A nanobody against a MerR family transcriptional regulator

This site asks a binder to cover hydrophobic surface while accommodating the charges around it. Leucine, valine and aromatic side chains lie among arginines and glutamates, on helices and neighboring loops. The target is a MerR family transcriptional regulator from Actinomycetes, possibly a single domain of it, and the binder is a 114-residue nanobody. Every structure and every shift in binding described here is computed, and none has been checked by experiment.

Target sequence: MPDKVSTPGERSPWEDRSIPFYTIGQVSELLGLTPAALRRMEAEDVVAPERSEGGQRRYSRDEVELLRQAKELADEGITLPGVRKVLELRRQVDRLEDEIAMLREEQSETDT

Starting nanobody: QVQLQESGGGLVQAGGSLRLSCAASGSNIKYWFAGWYRQAPGKQREFVAISFAEGTIYAGSVKGRFTISRDNAKNTVYLQMNSLEPEDTAVYYCNVSNPRGNYWGQGTQVTVSA

The two are predicted to dock like this:
Amino acid sequence: MPDKVSTPGERSPWEDRSIPFYTIGQVSELLGLTPAALRRMEAEDVVAPERSEGGQRRYSRDEVELLRQAKELADEGITLPGVRKVLELRRQVDRLEDEIAMLREEQSETDT
Amino acid sequence: QVQLQESGGGLVQAGGSLRLSCAASGSNIKYWFAGWYRQAPGKQREFVAISFAEGTIYAGSVKGRFTISRDNAKNTVYLQMNSLEPEDTAVYYCNVSNPRGNYWGQGTQVTVSA
């Protein structure tokens, strides 16, 4: 029995933005941040990447996007605790917007 | 609705070059992940190159030969493929993604003859 039937865009870990994948070196390359800066952001709870079985940090696409935002805020002079708070609030807004969309879909199905 | 259209594929002899294009419509992709992936017949899709923010990363098998780039004015992502080898033969897919969606093109065939 085939494990998956796939089209481009539906099968790979590249398609789920929450799956840890990028190494600290790759994130450093993508964002122009040193590994030391990335570790400081982790120590300040801006992101909490998972570890591979060898202990190496693995970042998801969502985490890389959060780090990009963190870099922009830090470049504006915001301290890392402030950066963490801004990013936390942005995530809360995103969750609420998703919840509103779900409630609207449920109401549409009920009202017909 | 984000739509992606790849172009630039074709038949080329080993050592040759091709430039793939991925034109996006429906939204500005300047701040998104953009990448190229490829799939040879009977094989799993593999990562080729990714561009995000200020940087790029490449699969080891293409590093030094392929270059991903963007033209934000045209909302387009490119893959310049140099020093092509027969093992580069595959369907090449463009991918872009942001926090709300992950979008793929339909693919463009690249065939490298010996």
């Amino acid at each position: 029995m085939p494990d998956k039937v796939s089209t481009p865009g539906e099968r790979s870990p590249w398609e789920d933005r929450s799956i840890p994948f990028y190494t600290i070196g790759q994130v450093s390359e993508l964002l122009g941040l040193t590994p030391a800066a990335l570790r400081r952001m982790e120590a300040e709870d801006v992101v909490a990447p998972e570890r591979s079985e060898g202990g190496q940090r693995r970042y998801s696409r969502d985490e890389v996007e959060l780090l990009r935002q963190a870099k922009e805020l830090a470049d504006e002079g915001i301290t890392l605790p402030g950066v963490r708070k801004v990013l936390e609030l942005r995530r809360q807004v995103d969750r609420l917007e998703d919840e509103i969309a779900m409630l609207r879909e449920e109401q549409s199905e009920t009202d017909t | 609705q984000v739509q992606l259209q790849e172009s630039g594929g074709g038949l080329v002899q080993a050592g040759g070059s091709l430039r793939l294009s991925c034109a996006a419509s429906g939204s500005n992709i300047k701040y998104w992940f953009a990448g190229w992936y490829r799939q040879a017949p009977g094989k799993q899709r593999e990562f080729v190159a990714i561009s995000f923010a200020e940087g790029t990363i490449y699969a080891g098998s293409v590093k030094g030969r392929f270059t991903i780039s963007r033209d934000n004015a045209k909302n387009t992502v490119y893959l310049q493929m140099n020093s092509l080898e027969p093992e580069d033969t595959a369907v090449y897919y463009c991918n872009v993604s942001n926090p709300r969606g992950n979008y793929w093109g339909q693919g463009t065939q690249v065939t490298v003859s010996a």

Numbering is sequential along each chain, with no antibody scheme. At the start, the binder's CDR2 lies against the target's helical residues around L30 and V64, and its framework meets target W14. Binder F33 in CDR1, and N95 and S97 in CDR3, converge on target R61. Each variant is built on the running best and compared with it, and all swaps are in the binder.

The opening variant combines F to L at position 33, F to D at 52 and G to D at 55. Predicted binding goes sharply downward. F33 had covered target Y22, R61 and V64, F52 had lain against L31, V64, E65 and R68, and G55 had made a backbone hydrogen bond with L30. The variant cannot be placed reliably, but trading two rings for smaller groups and bringing acids to a partly hydrophobic surface could both cost it.

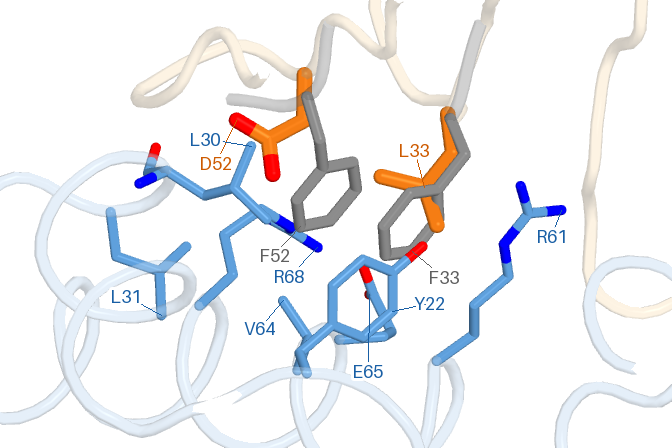
F to D at 52 and F to L at 33, overlaid on the earlier pose near target Y22, L31, R61 and R68, with old side chains gray, new ones orange and target residues blue. The close-ups each come from a single predicted structure, whose polar contacts are dashed; a bond that most other predictions lack is treated as absent in the text.

With T to H at position 56 and R to L at 100, computed binding is weaker than for the running best. T56 in CDR2 only grazed target E29 and L30, while R100 in CDR3 formed a salt bridge with target D98. Leucine cannot make that pair, but with no dependable pose the cause stays open.

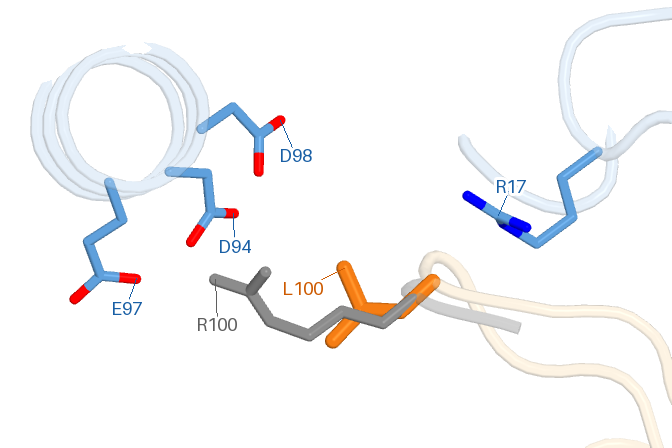
R to L at 100, overlaid on the earlier pose near target R17 and D98.

If G to D at position 55, N to S at 95 and R to E at 100 go ahead, the running best is expected to remain much the better binder. The swaps alter the residues that engaged target L30, R61 and D98, the last by reversing a charge. Repulsion from D98 is plausible, though the placement is too uncertain to tell.

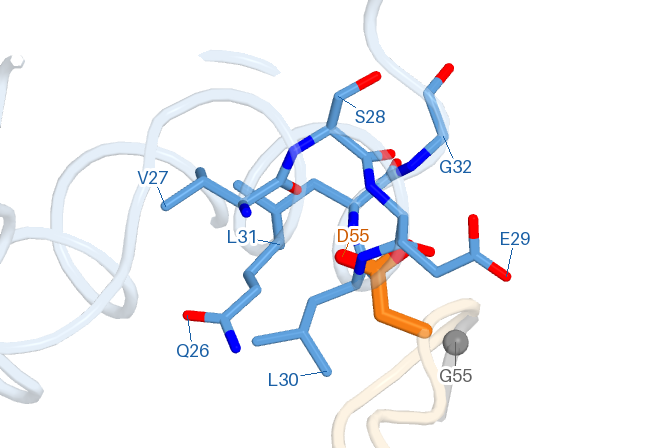
G to D at 55, overlaid on the earlier pose near target E29, L30 and L31.

Next come F to M at position 33, F to L at 52 and E to T at 54, predicted to reduce binding greatly. Binder E54 only brushed target L30, L31 and K71, whereas both phenylalanines were well engaged. Their replacements are hydrophobic but lack a flat face, which might matter at either position; no trustworthy pose emerges.

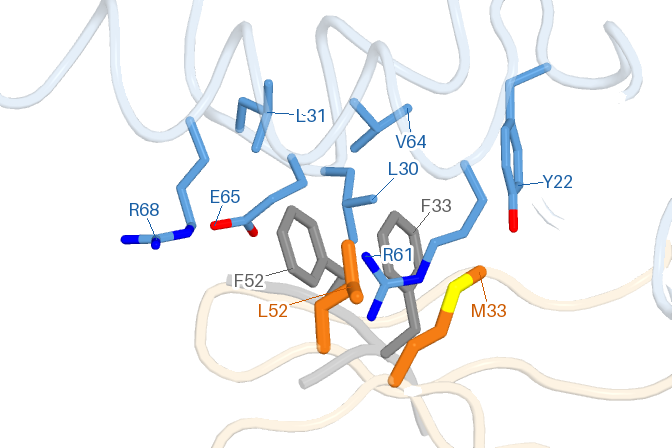
F to L at 52 and F to M at 33, with target Y22, L31, R61, V64 and R68.

With F to W at position 33 and N to D at 95, the nanobody is predicted to bind better. The larger indole keeps target Y22, R61 and V64 and also reaches L30, while D95 turns a hydrogen bond to R61 into a salt bridge. Either could account for the gain. Both swaps carry into the new running best.

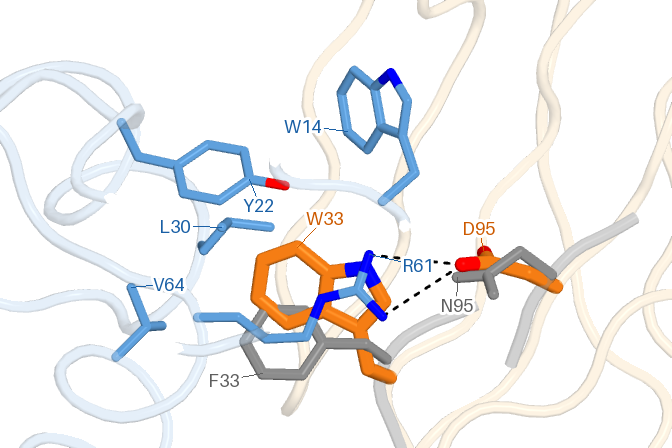
F to W at 33 and N to D at 95, with target Y22, L30, R61 and V64.

For G to Y at position 55, the predicted direction is steeply downward, and the variant finds no convincing pose. Glycine had brought the binder's backbone up to that of target L30. Since this swap stands alone, I infer that the position has little room for a side chain, or needs a backbone shape that glycine adopts easily.

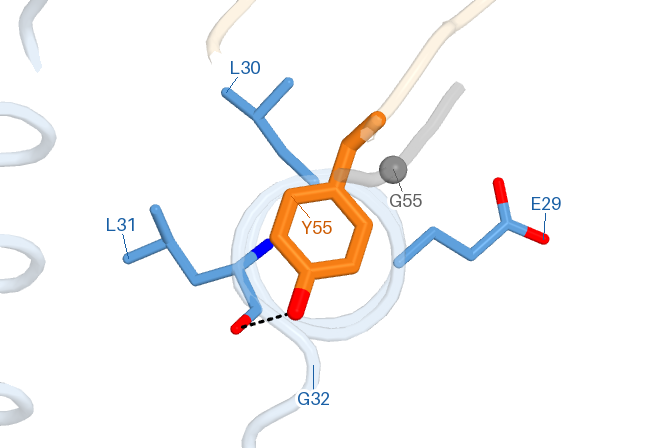
G to Y at 55, with target E29, L30, L31 and G32.

The variant with A to R at position 53, I to R at 57 and S to D at 97 seems, by prediction, far weaker than the running best. A53 sat against target R68, I57 spanned Y22, Q26, E29 and L30, and S97 hydrogen-bonded to R61. The new pose is unresolved. One arginine may be repelled by R68 and the other may suit a hydrophobic seat poorly, so the aspartate cannot be judged here.

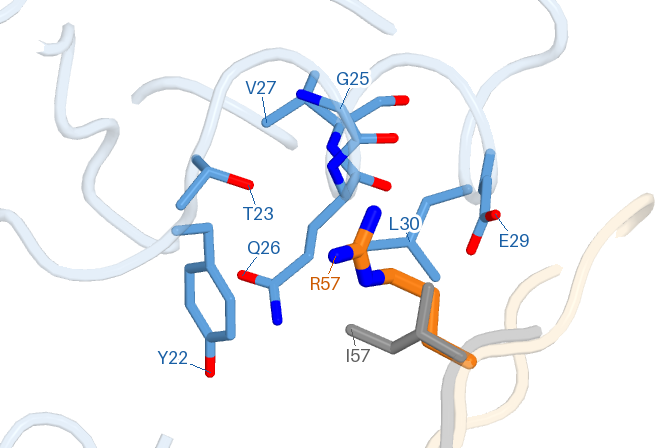
I to R at 57, overlaid on the earlier pose near target Y22, Q26, E29 and L30.

Against F to Y at position 52, N to S at 98 and R to L at 100, the running best is expected to win by a wide margin. Tyrosine adds a hydroxyl to the ring lying by target L31 and V64, and leucine gives up the pairing with target D98. Binder N98 had only skimmed target R17. Without a credible pose, the loss cannot be apportioned.

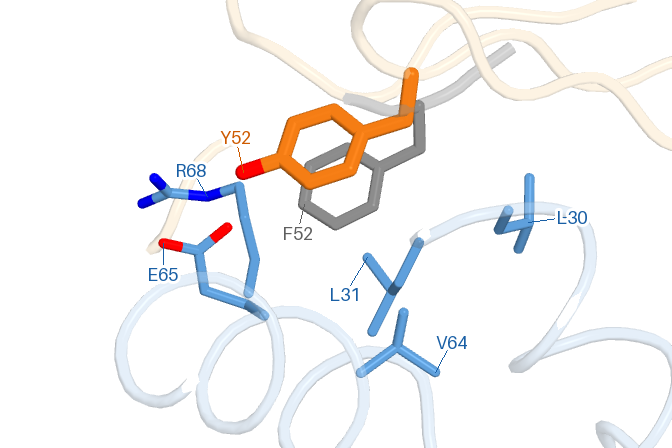
F to Y at 52, overlaid on the earlier pose near target L31, V64, E65 and R68.

Taking I to H at position 57, D to N at 95 and G to N at 101 together, the predicted call is reduced binding. H57 hydrogen-bonds to target Q26 but lets go of Y22, E29 and L30. N95 hardly reaches R61, and N101 loses glycine's faint contact with R17. Binder E54 gains a salt bridge to target K71, but the new polar contacts apparently do not repay the lost packing and R61 pairing.

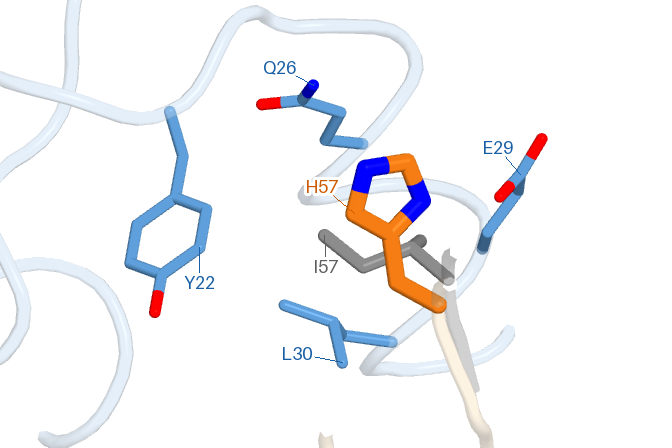
I to H at 57, with target Y22, Q26, E29 and L30.

If R to K is made at position 100, the nanobody should bind about equally well in the model. Lysine keeps the charge but loses the salt bridge to target D98 and merely skims R17, suggesting that this bridge contributes little. The running best keeps its arginine.

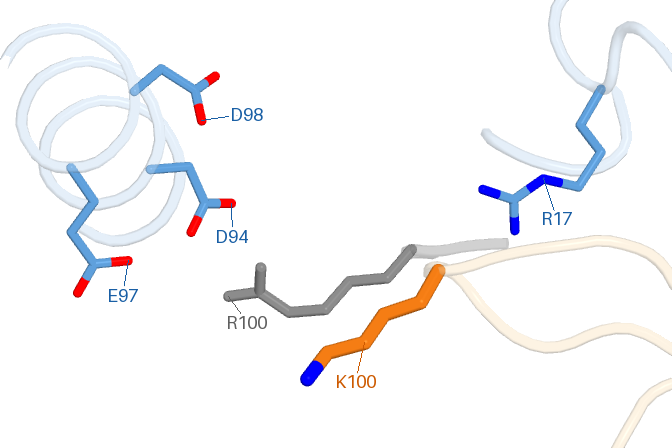
R to K at 100, with target R17 and D98.

For G to L at position 101, in CDR3, predicted binding moves upward. Leucine touches target R17 as lightly as glycine did, so local contacts do not explain it. Farther off, binder E54 gains a backbone hydrogen bond with target L30 and a salt bridge with K71. A less flexible CDR3 might seat the whole nanobody differently, but that is conjecture. L101 joins the running best.

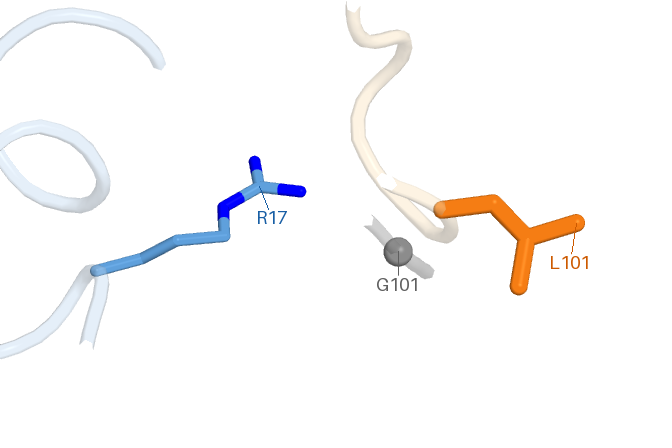
G to L at 101, with target R17.

With W to M at position 33, D to N at 95 and S to D at 97, computed binding is stronger than for the running best. M33 keeps target R61 but releases Y22 and V64, and N95 has no lasting contact. D97, however, replaces serine's hydrogen bond with salt bridges to both R17 and R61. Binder R45, F52 and A53 lose contact with target W14, E65 and R68, respectively. An acid placed between two arginines may outweigh these losses, though its effect is not isolated. All three swaps carry forward.

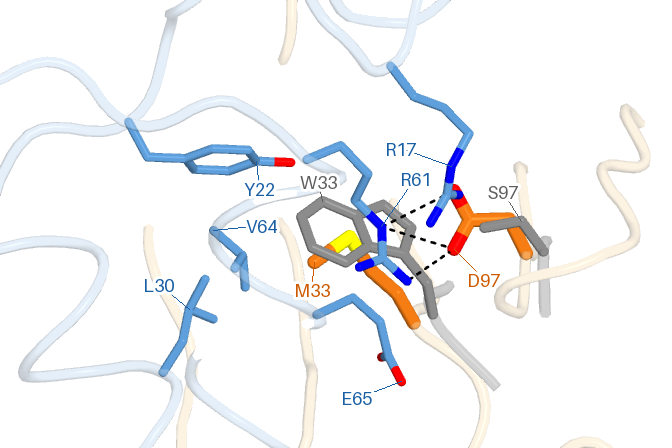
W to M at 33 and S to D at 97, with target R17, Y22, R61 and V64.

If G to K at position 55, T to L at 56 and N to V at 98 go ahead, the running best is predicted to stay far ahead. Binder G55 and N98 used their backbones to hydrogen-bond with target L30 and R17, while T56 was peripheral. The pose becomes uncertain. Losing the glycine is the likeliest culprit, given the tyrosine result there.

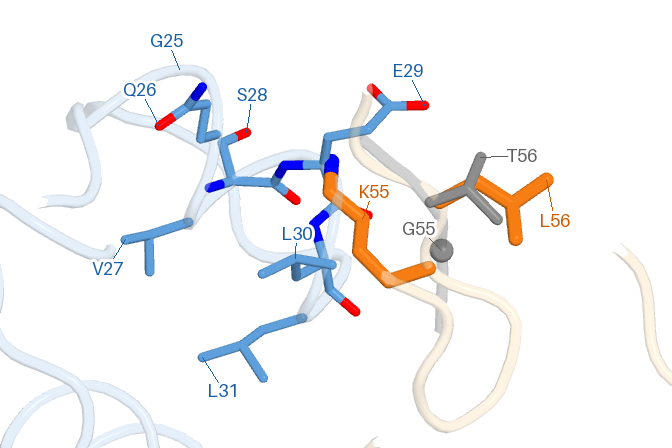
G to K at 55 and T to L at 56, overlaid on the earlier pose near target E29 and L30.

On its own, M to Y at position 33 is predicted to weaken binding greatly. Tyrosine rests against target R61 as methionine did; binder D97 adds packing with R61, and E54 loses target G32. These small shifts do not explain so large a drop. Phenylalanine and tryptophan served here earlier, so the trouble may be the hydroxyl, or a ring in the setting that now includes D97.

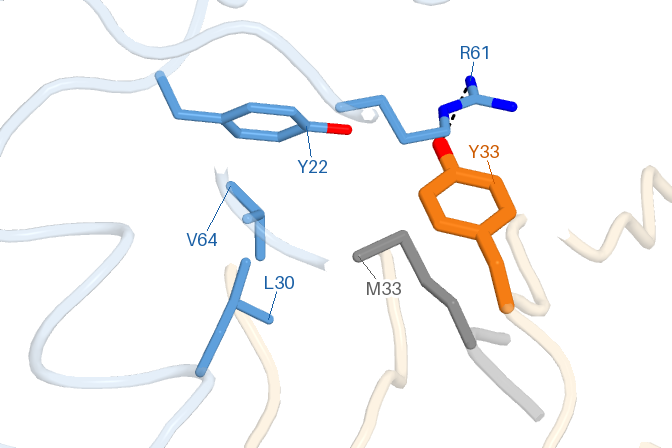
M to Y at 33, with target Y22, L30, R61 and V64.

With A to V at position 53 and I to V at 57, the nanobody is expected to bind much worse. A53 was only in light contact with target L30 and L31, while I57 covered Y22, Q26, E29 and L30. No reliable pose remains. Branching at 53 could crowd the loop, and shortening 57 could leave a gap.

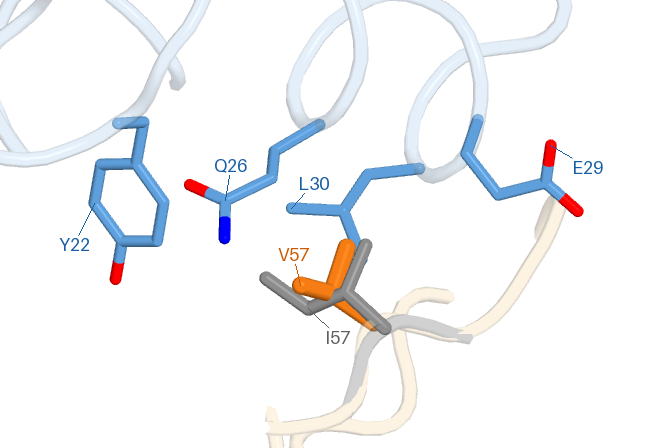
I to V at 57, overlaid on the earlier pose near target Y22, Q26, E29 and L30.

For F to E at position 52 with N to R at 98, the computed direction is strongly downward. E52 forms a salt bridge with target R68 and meets L30, but abandons L31 and V64 and sits near the like charge of E65. Binder R98 loses the backbone hydrogen bond to target R17, and E54 loses its hold on L30 and G32. One new charge pair seems poor compensation.

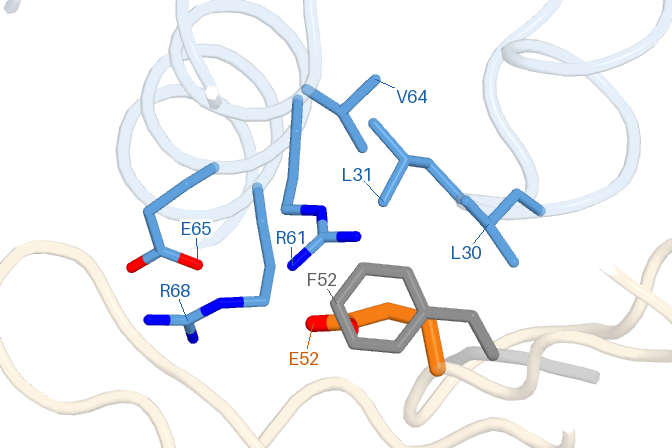
F to E at 52, with target L30, L31, V64, E65 and R68.

Predicted binding with I to F at position 50 is far below that of the running best. Isoleucine, in CDR2, nestled against target Y22, and the variant has no well-defined pose. Both side chains are hydrophobic, so shape is the probable issue: the ring may simply not fit.

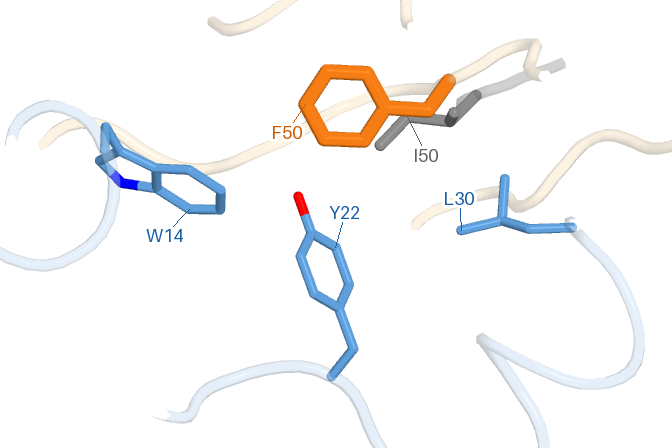
I to F at 50, with target W14, Y22 and L30.

Against A to Q at position 53, G to S at 55 and I to L at 57, the running best is predicted to be much the better binder. Q53 remains marginal, grazing target L30 and R68. S55 touches L30 and hydrogen-bonds to the backbone of E29, but glycine's backbone bond to L30 is gone, and L57 loses Y22. Binder F52 releases target V64, and E54 loses L31 and its own bond to L30. CDR2 appears to be unseated, despite added contacts from binder R45 and W104 to target W14 and from D97 to R61.

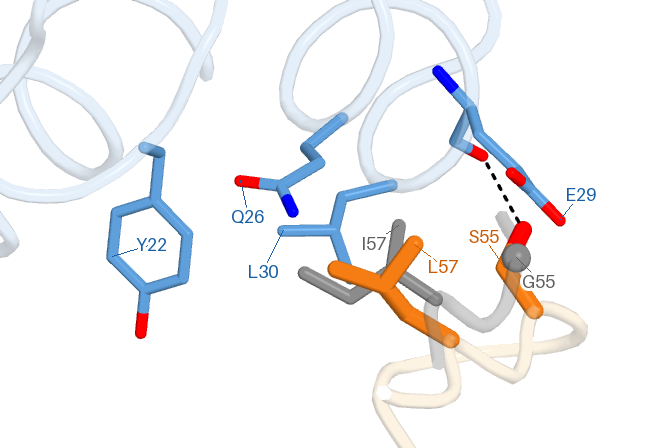
I to L at 57 and G to S at 55, with target Y22, Q26, E29 and L30.

The best design overall differs from the start by F to M at position 33, S to D at 97 and G to L at 101, with position 95 back at asparagine. It is predicted to bind far better than the start, through a confidently modelled interface.

Final nanobody: QVQLQESGGGLVQAGGSLRLSCAASGSNIKYWMAGWYRQAPGKQREFVAISFAEGTIYAGSVKGRFTISRDNAKNTVYLQMNSLEPEDTAVYYCNVDNPRLNYWGQGTQVTVSA

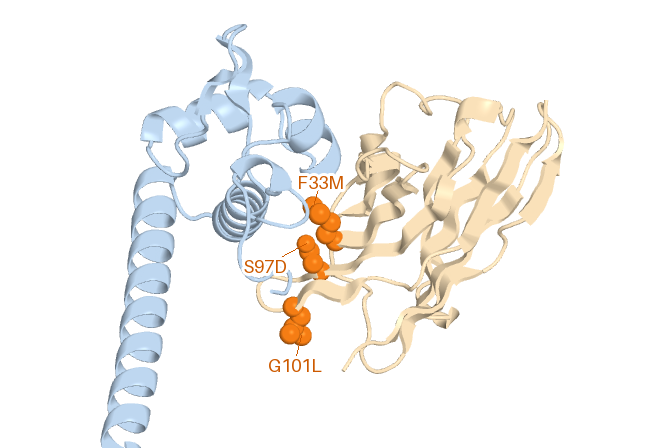
The whole final complex, target pale blue and binder pale orange, with side chains that differ from the start as orange spheres.

The predictions favor a closely fitted CDR2. That means binder I50 against target Y22, F52 across L31, V64 and R68, and I57 over Y22, Q26, E29 and L30, with binder E54 and G55 hydrogen-bonding to the backbone of target L30. Framework Y37, F47 and W104 supply aromatic cover for target W14. In CDR3 they favor an acid near target R61, with the best design placing it at 97, where it also reaches R17. Methionine at 33 suits that arrangement, and leucine at 101 helps for reasons that remain unclear, while 100 accepts either arginine or lysine.

The clearest things to avoid are tyrosine at 55, phenylalanine at 50 and, in the final setting, tyrosine at 33. Every other replacement at 55, and every one at 52 or 57, also accompanies weaker predicted binding, though always alongside other swaps. On this surface, the predictions argue against giving up hydrophobic fit in CDR2 for an extra hydrogen bond or salt bridge.